# Mutating a minibinder against a C-type lectin domain

The starting design is a helical minibinder, 77 residues long, set against a C-type lectin domain-containing protein from Laurasiatheria.

Target: GSLQETTTSLKAEVENHKRDTCCPVNWLEFEGSCYWFSRSGETWPEAEKHCRLENAHLVVVNSREEENFVQEHIGSLQVWMGLSDAEGAWKWVDGTDYATNFKNWRPGQPDDWHGHGLGGGEDCAHFHPDGWNDDVCQRPYRWVCEARLGVAG

Starting design: GYLEKAIAELREVRRPPSKIYDLAIQLKQLIEDGNPEEFVEMTYRDIMKLMEKAERVTESAKRNLREGFEEWKRENQ

A model of the two together, with the target as the first chain:
Amino acid sequence: GSLQETTTSLKAEVENHKRDTCCPVNWLEFEGSCYWFSRSGETWPEAEKHCRLENAHLVVVNSREEENFVQEHIGSLQVWMGLSDAEGAWKWVDGTDYATNFKNWRPGQPDDWHGHGLGGGEDCAHFHPDGWNDDVCQRPYRWVCEARLGVAG
Amino acid sequence: GYLEKAIAELREVRRPPSKIYDLAIQLKQLIEDGNPEEFVEMTYRDIMKLMEKAERVTESAKRNLREGFEEWKRENQ
Repeated sequence: GSLQETTTSLKAEVENHKRDTCCPVNWLEFEGSCYWFSRSGETWPEAEKHCRLENAHLVVVNSREEENFVQEHIGSLQVWMGLSDAEGAWKWVDGTDYATNFKNWRPGQPDDWHGHGLGGGEDCAHFHPDGWNDDVCQRPYRWVCEARLGVAG
Repeated sequence: GYLEKAIAELREVRRPPSKIYDLAIQLKQLIEDGNPEEFVEMTYRDIMKLMEKAERVTESAKRNLREGFEEWKRENQ
């Protein structure tokens, strides 16, 4: 009767809530976060804007394990991450402290190489098979969005 | 002197080839992903700029090496 119908409705609400704590369709789960890997290129600011519209941000790499996970899924591609020096110092988009956080720059990177003539002083970080590299933020690359479980979407 | 300048220029020439290679790989990826022509063209033009810069610096380094060698030759006669 009424009690059984109420119980059934509550179970449906709980199951819907559980689904809200899972990663969205086409996002991959790793250690409490959800990751989305683009299949097309975009400038760094537009890539970050895309991630923010999904209640996510460009990926912030906090550990070797997270680095390995991303690298395994991007293979040999060069891919934007959530690290830029547009404000005069390297900053992670989620506020993680750059100085004390995990780093995996390629040897000799980041550098302040102005002699290439490709643009101003703004640089953004991207994955490379050999580690991290920096490039002008206006160059399009594929990107990876990250969000905590239950936030994406 | 001339030799120190040439060495500095040759040090700079080491950077463009690896960047040019990385950008060429990226150019190919942008094309395969179906990106707009303007994105592809931006990367192509940057590769060309780096190549042109490397050519200019290499030519300057050659001149400075020659001048440095001739200077040494004169001083050792």

The binder's second and third helices lie across the target's loops, surrounding target Arg139 and Pro140. The binder loop before those helices rests on target Trp113. All structures and effects here come from computation rather than experiment. Each round mutates the working design, the best so far.

## Round 1: Gln26Tyr + Gln29Tyr + Lys53Tyr

Binder Gln26 and Lys53 hydrogen-bond to the target backbone, while Gln29 touches target Leu77. What happens when all become tyrosine?

Prediction: The variant ranks far lower, with no reliable pose. The rings may be too bulky, but their individual effects are unknown.

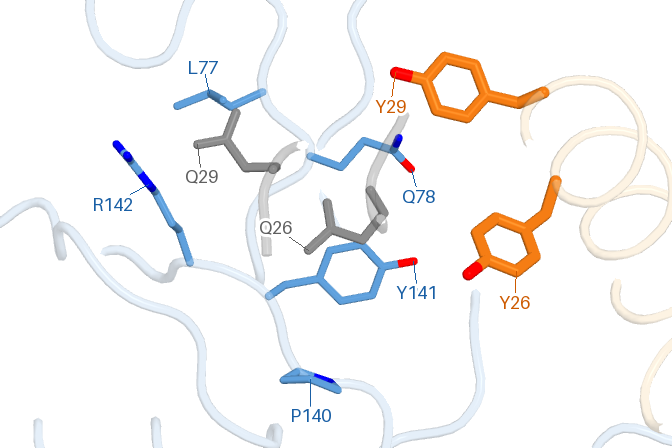
Gln26Tyr and Gln29Tyr overlaid on the earlier pose (old side chains gray, new orange), with target Leu77, Gln78 and Tyr141 in blue. The close-ups each come from a single predicted structure, whose polar contacts are dashed; the discussion ignores those that don't recur across predictions.

## Round 2: Gln26Val

Binder Gln26 bonds to target Pro140's backbone and leans on Tyr141. How does a short hydrophobic side chain compare?

Prediction: The modelled interface improves, and Val26 joins the working design. It packs against target Gln78 and Tyr141, while binder Gln29 and Thr43 gain hydrogen bonds. Closer seating may outweigh lost contacts with target Trp113 and Asp135.

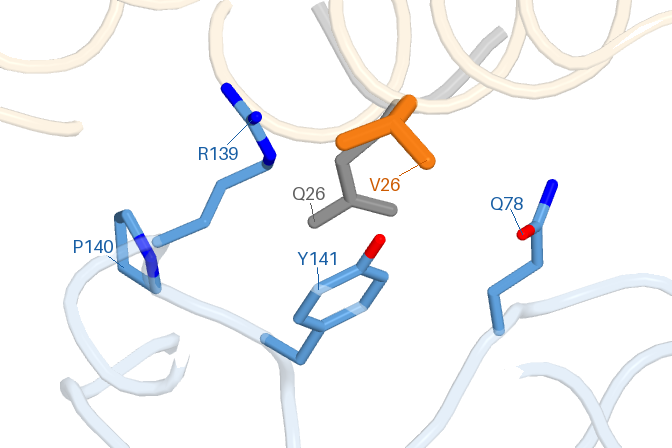
Gln26Val beside target Gln78 and Tyr141.

## Round 3: Lys53Ile

Binder Lys53 now only grazes target His116. What does isoleucine do here?

Prediction: Predicted affinity decreases sharply, and no dependable pose emerges. So faint a contact does not explain the loss.

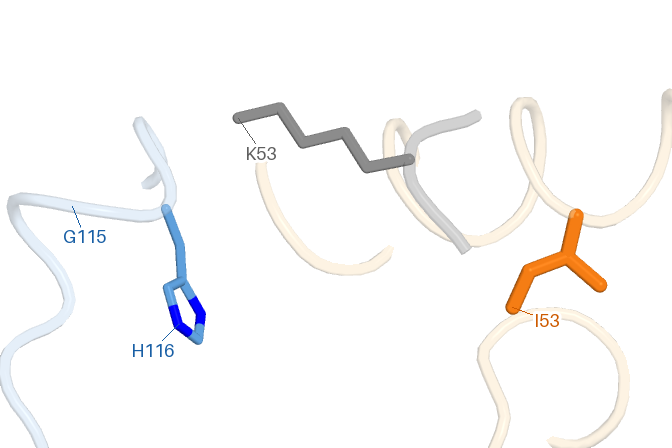
Lys53Ile overlaid near target Gly115 and His116.

## Round 4: Gln29His

Binder Gln29 touches target Leu77 and bonds to Gln78's backbone. Can histidine stand in?

Prediction: The design ranks lower. His29 keeps the packing but loses the bond, perhaps because a rigid ring cannot match glutamine's reach.

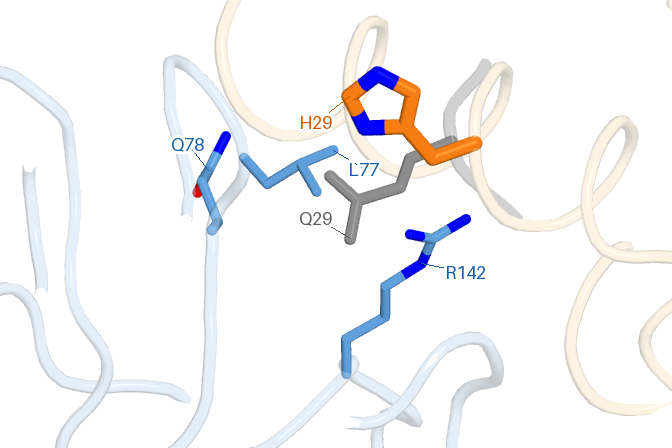
Gln29His beside target Leu77 and Gln78.

## Round 5: Asp22Phe

Binder Asp22 forms a salt bridge with target Arg106 and hydrogen bonds with His128 and Asn133. How does an aromatic ring fare?

Prediction: The modelled interface deteriorates badly, leaving the pose uncertain. Phenylalanine can make none of those bonds, which probably anchor the helix.

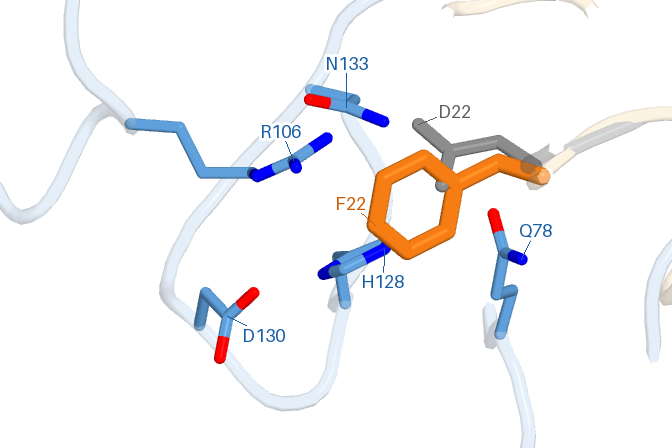
Asp22Phe overlaid among target Arg106, His128 and Asn133.

## Round 6: Pro17Asn

Binder Pro17, in the loop, just brushes target Arg106. What follows from a more flexible, polar residue?

Prediction: Predicted affinity increases, so Asn17 is carried forward. It makes no consistent target contact; the benefit might come from freeing the loop's backbone.

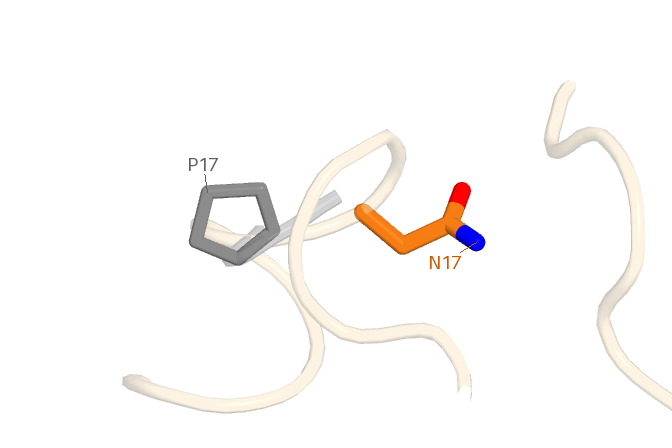
Pro17Asn, with the old binder overlaid on the new pose and no target residue near enough to show.

## Round 7: Val26Asn

Binder Val26 nestles against target Gln78 and Tyr141. What does a small amide offer?

Prediction: The variant ranks lower. Asn26 bonds to target Pro140's backbone and touches Tyr141, but the Gln78 packing and binder Gln29's hydrogen bond disappear. The exchange seems unfavorable here.

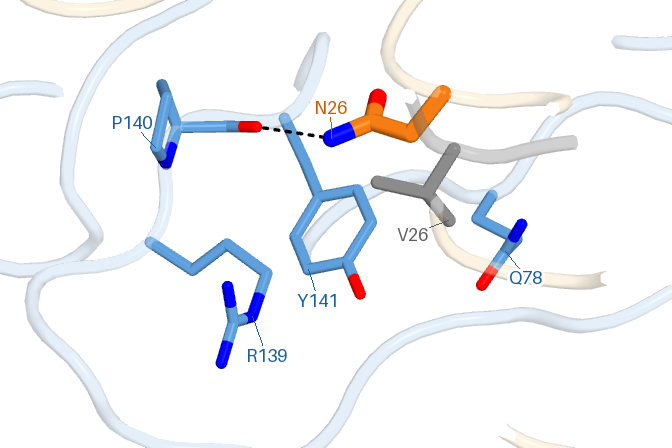
Val26Asn near target Gln78, Pro140 and Tyr141.

## Round 8: Lys19Leu + Asp22Ile + Gln29Leu

Binder Lys19 pairs with target Asp111, Asp22 with Arg106, and Gln29 with Gln78's backbone. Can hydrophobic residues take over?

Prediction: Predicted affinity decreases steeply, without a credible pose. Removing so many polar bonds together is the likely cause.

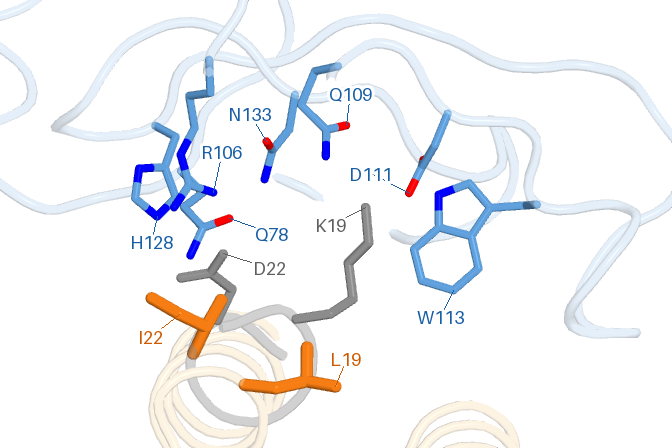
Asp22Ile and Lys19Leu overlaid near target Arg106, Asp111 and Trp113.

## Round 9: Pro16Lys

Binder Pro16 has no lasting target contact at this stage. Does lysine change anything?

Prediction: The modelled interface deteriorates. Lys16 finds no steady partner either, while binder Lys19 switches from target Asp111 to Asp135. The effect may be indirect, through loop shape.

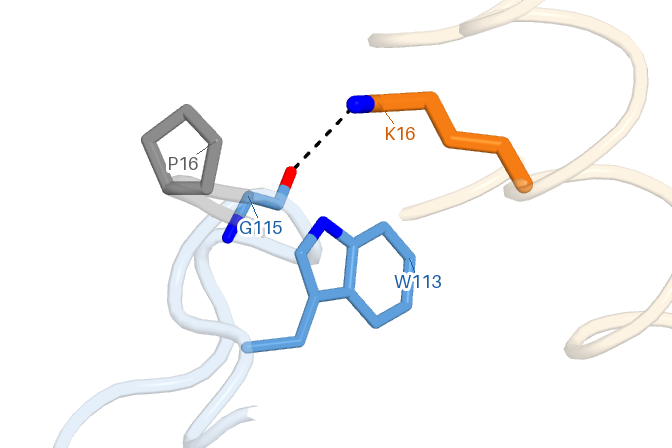
Pro16Lys near target Trp113 and Gly115, with the old binder overlaid on the new pose.

## Round 10: Gln29Arg

Binder Gln29 still contacts target Leu77 and Gln78. How does a longer, positive side chain fit?

Prediction: It ranks much lower, and its placement is unresolved. Arginine may be too large, or repelled by nearby target Arg142.

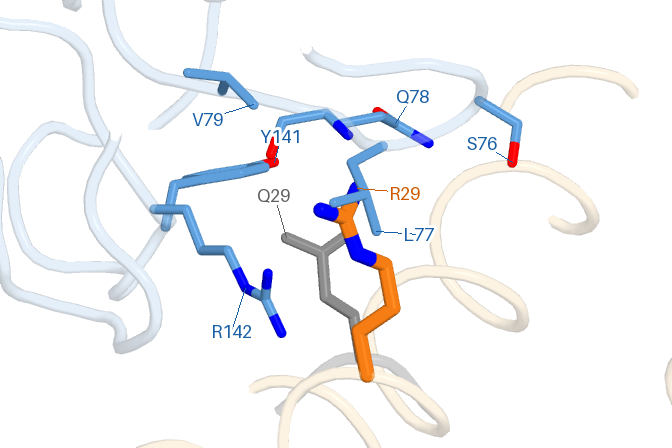
Gln29Arg overlaid near target Leu77, Gln78 and Arg142.

## Round 11: Gln29Glu

Binder Gln29 offers its amide to target Gln78's backbone. What about an acid of the same shape?

Prediction: Predicted affinity decreases, although binder Asn17 gains bonds to target Arg106 and Pro107. Glu29 loses the backbone bond and hardly reaches target Leu77, plausibly because it lacks glutamine's hydrogen-bond donor.

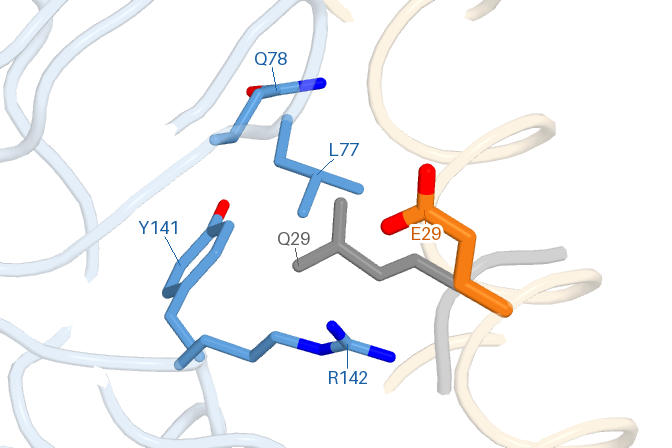
Gln29Glu beside target Leu77 and Gln78.

## Round 12: Asp46Thr

Binder Asp46 touches target Leu118 and forms a salt bridge with Arg139. Will a neutral residue serve?

Prediction: The design ranks far lower and has no trustworthy pose. The charge pairing with target Arg139 appears important.

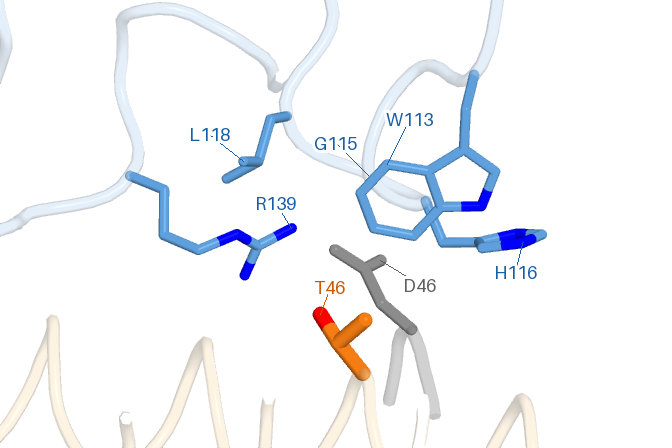
Asp46Thr near target Leu118 and Arg139.

## Round 13: Asp33Tyr

Binder Asp33 both packs and pairs charges with target Arg142. How does tyrosine suit that arginine?

Prediction: The modelled interface deteriorates severely. Tyr33 still lies against target Arg142, but the salt bridge and several contacts elsewhere vanish. Packing apparently cannot replace the charge.

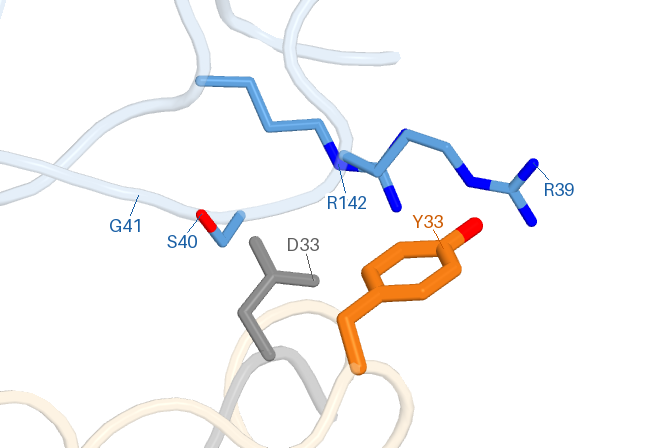
Asp33Tyr beside target Arg39 and Arg142.

## Round 14: Gln29Asp + Phe39Val + Asp46Trp

Binder Gln29 meets target Leu77, Phe39 covers target Thr43 and Pro140, and Asp46 pairs with Arg139. What does resizing them all do?

Prediction: Predicted affinity decreases greatly, with no settled pose. Losing the acid at 46 could suffice, as round 12 suggests.

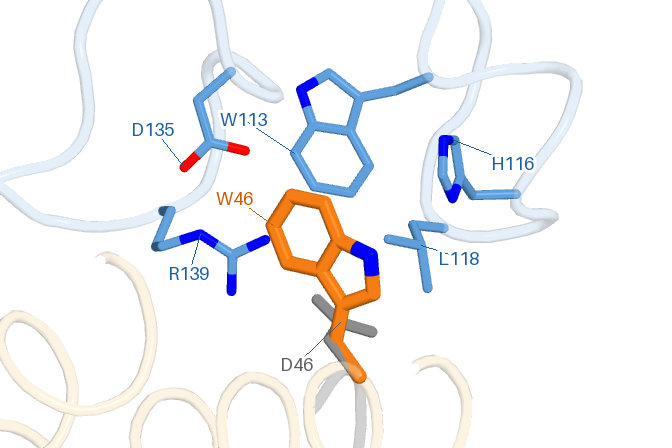
Asp46Trp overlaid near target Trp113, Leu118 and Arg139.

## Round 15: Asp33Met + Asn35Asp + Phe39Leu

Binder Asp33 pairs with target Arg142, while Asn35 and Phe39 touch Pro140. Can the acid move along as the ring gives way to leucine?

Prediction: The variant ranks far lower, and its pose is unreliable. The missing Asp33 salt bridge is one suspect among the mutations.

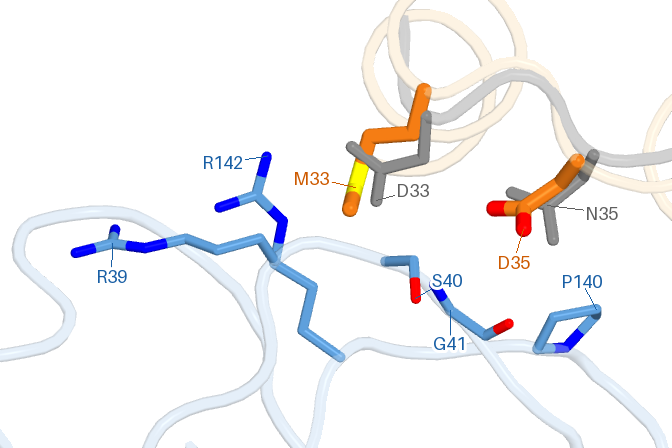
Asp33Met and Asn35Asp overlaid near target Pro140 and Arg142.

## Round 16: Val26Tyr + Met42Gln + Asp46Phe

Binder Val26 sits against target Gln78 and Tyr141; Met42 and Asp46 contact Arg139. How do two rings and an amide compare?

Prediction: The modelled interface deteriorates drastically, with no clear pose. Crowding at 26 and the lost charge at 46 may both contribute.

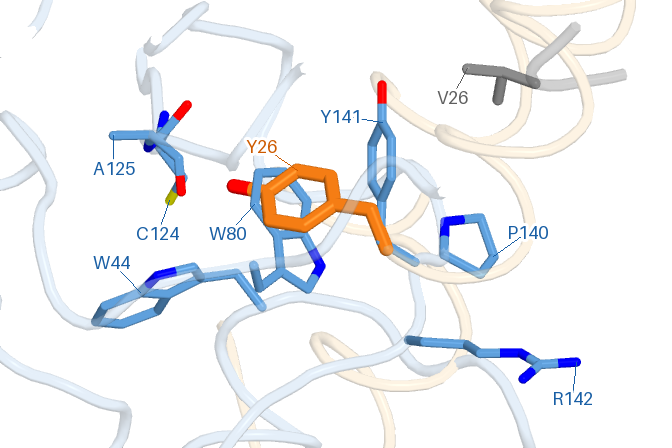
Val26Tyr overlaid near target Trp80, Pro140 and Tyr141.

## Round 17: Val26Asn + Thr43Ile + Ala54Asp

Binder Val26 packs against target Gln78 and Tyr141, binder Thr43 hydrogen-bonds to Arg139, and Ala54 has no regular partner. What does this combination do?

Prediction: It ranks higher and becomes the working design. Asn26 bonds to target Pro140's backbone, Ile43 packs against Arg139 and Pro140, and Asp54 makes no steady contact. Binder Asn17 also engages target Arg106 and Pro107. Since Val26Asn alone ranked lower, its companions seem to matter. Ile43's packing is a plausible reason, though it is never tested alone.

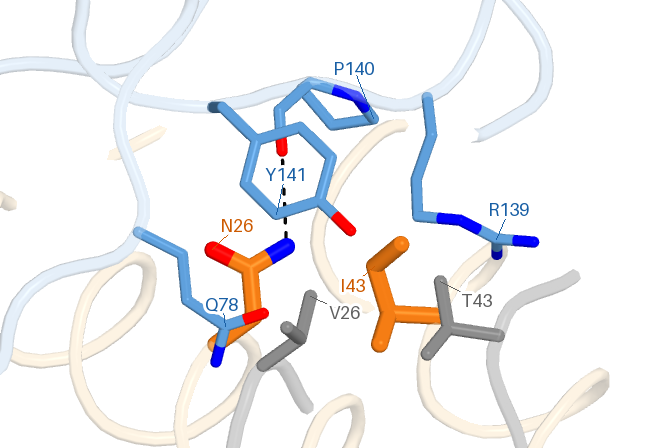
Val26Asn and Thr43Ile around target Arg139, Pro140 and Tyr141.

## Round 18: Leu23Ile + Ile43Leu + Lys49Tyr

Binder Leu23 and Ile43 both press on target Arg139, while Lys49 has no stable contact. What comes of swapping isomers and adding a ring?

Prediction: Predicted affinity decreases sharply, and no convincing pose remains. Side-chain shape around target Arg139 may matter, but Tyr49 could also be responsible.

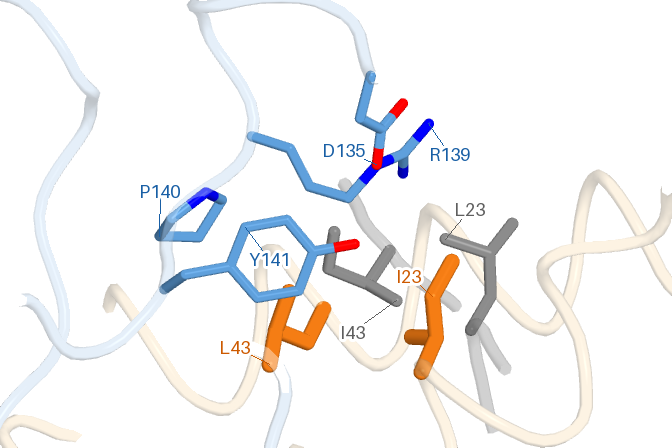
Ile43Leu and Leu23Ile overlaid near target Arg139 and Pro140.

## The resulting design

The best design comes from round 17 and carries Pro17Asn + Gln26Asn + Thr43Ile + Ala54Asp. It ranks far higher than the start, with a confidently predicted interface.

Final design: GYLEKAIAELREVRRPNSKIYDLAINLKQLIEDGNPEEFVEMIYRDIMKLMEKDERVTESAKRNLREGFEEWKRENQ

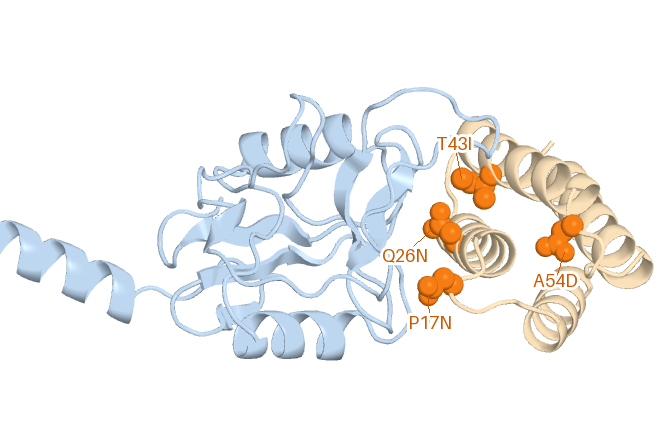
The final complex, with the target pale blue, the binder pale orange and the changed side chains as orange spheres.

## What this target wants

The predictions favor acids facing the target's arginines: binder Asp22 with Arg106, Asp33 with Arg142, and Asp46 with Arg139. Every variant lacking one ranks far lower. Between them, binder Leu23, Leu30, Phe39 and Ile43 form a hydrophobic cover over target Arg139 and Pro140.

Binder position 26 favors a small side chain, either valine or, alongside Ile43 and Asp54, asparagine. Position 29 prefers glutamine beside target Leu77. In the loop, the models favor proline at 16 and asparagine at 17, and Lys53 is best kept despite its sparse contacts. Above all, the predictions argue against replacing charged or hydrogen-bonding interface residues with aromatic rings.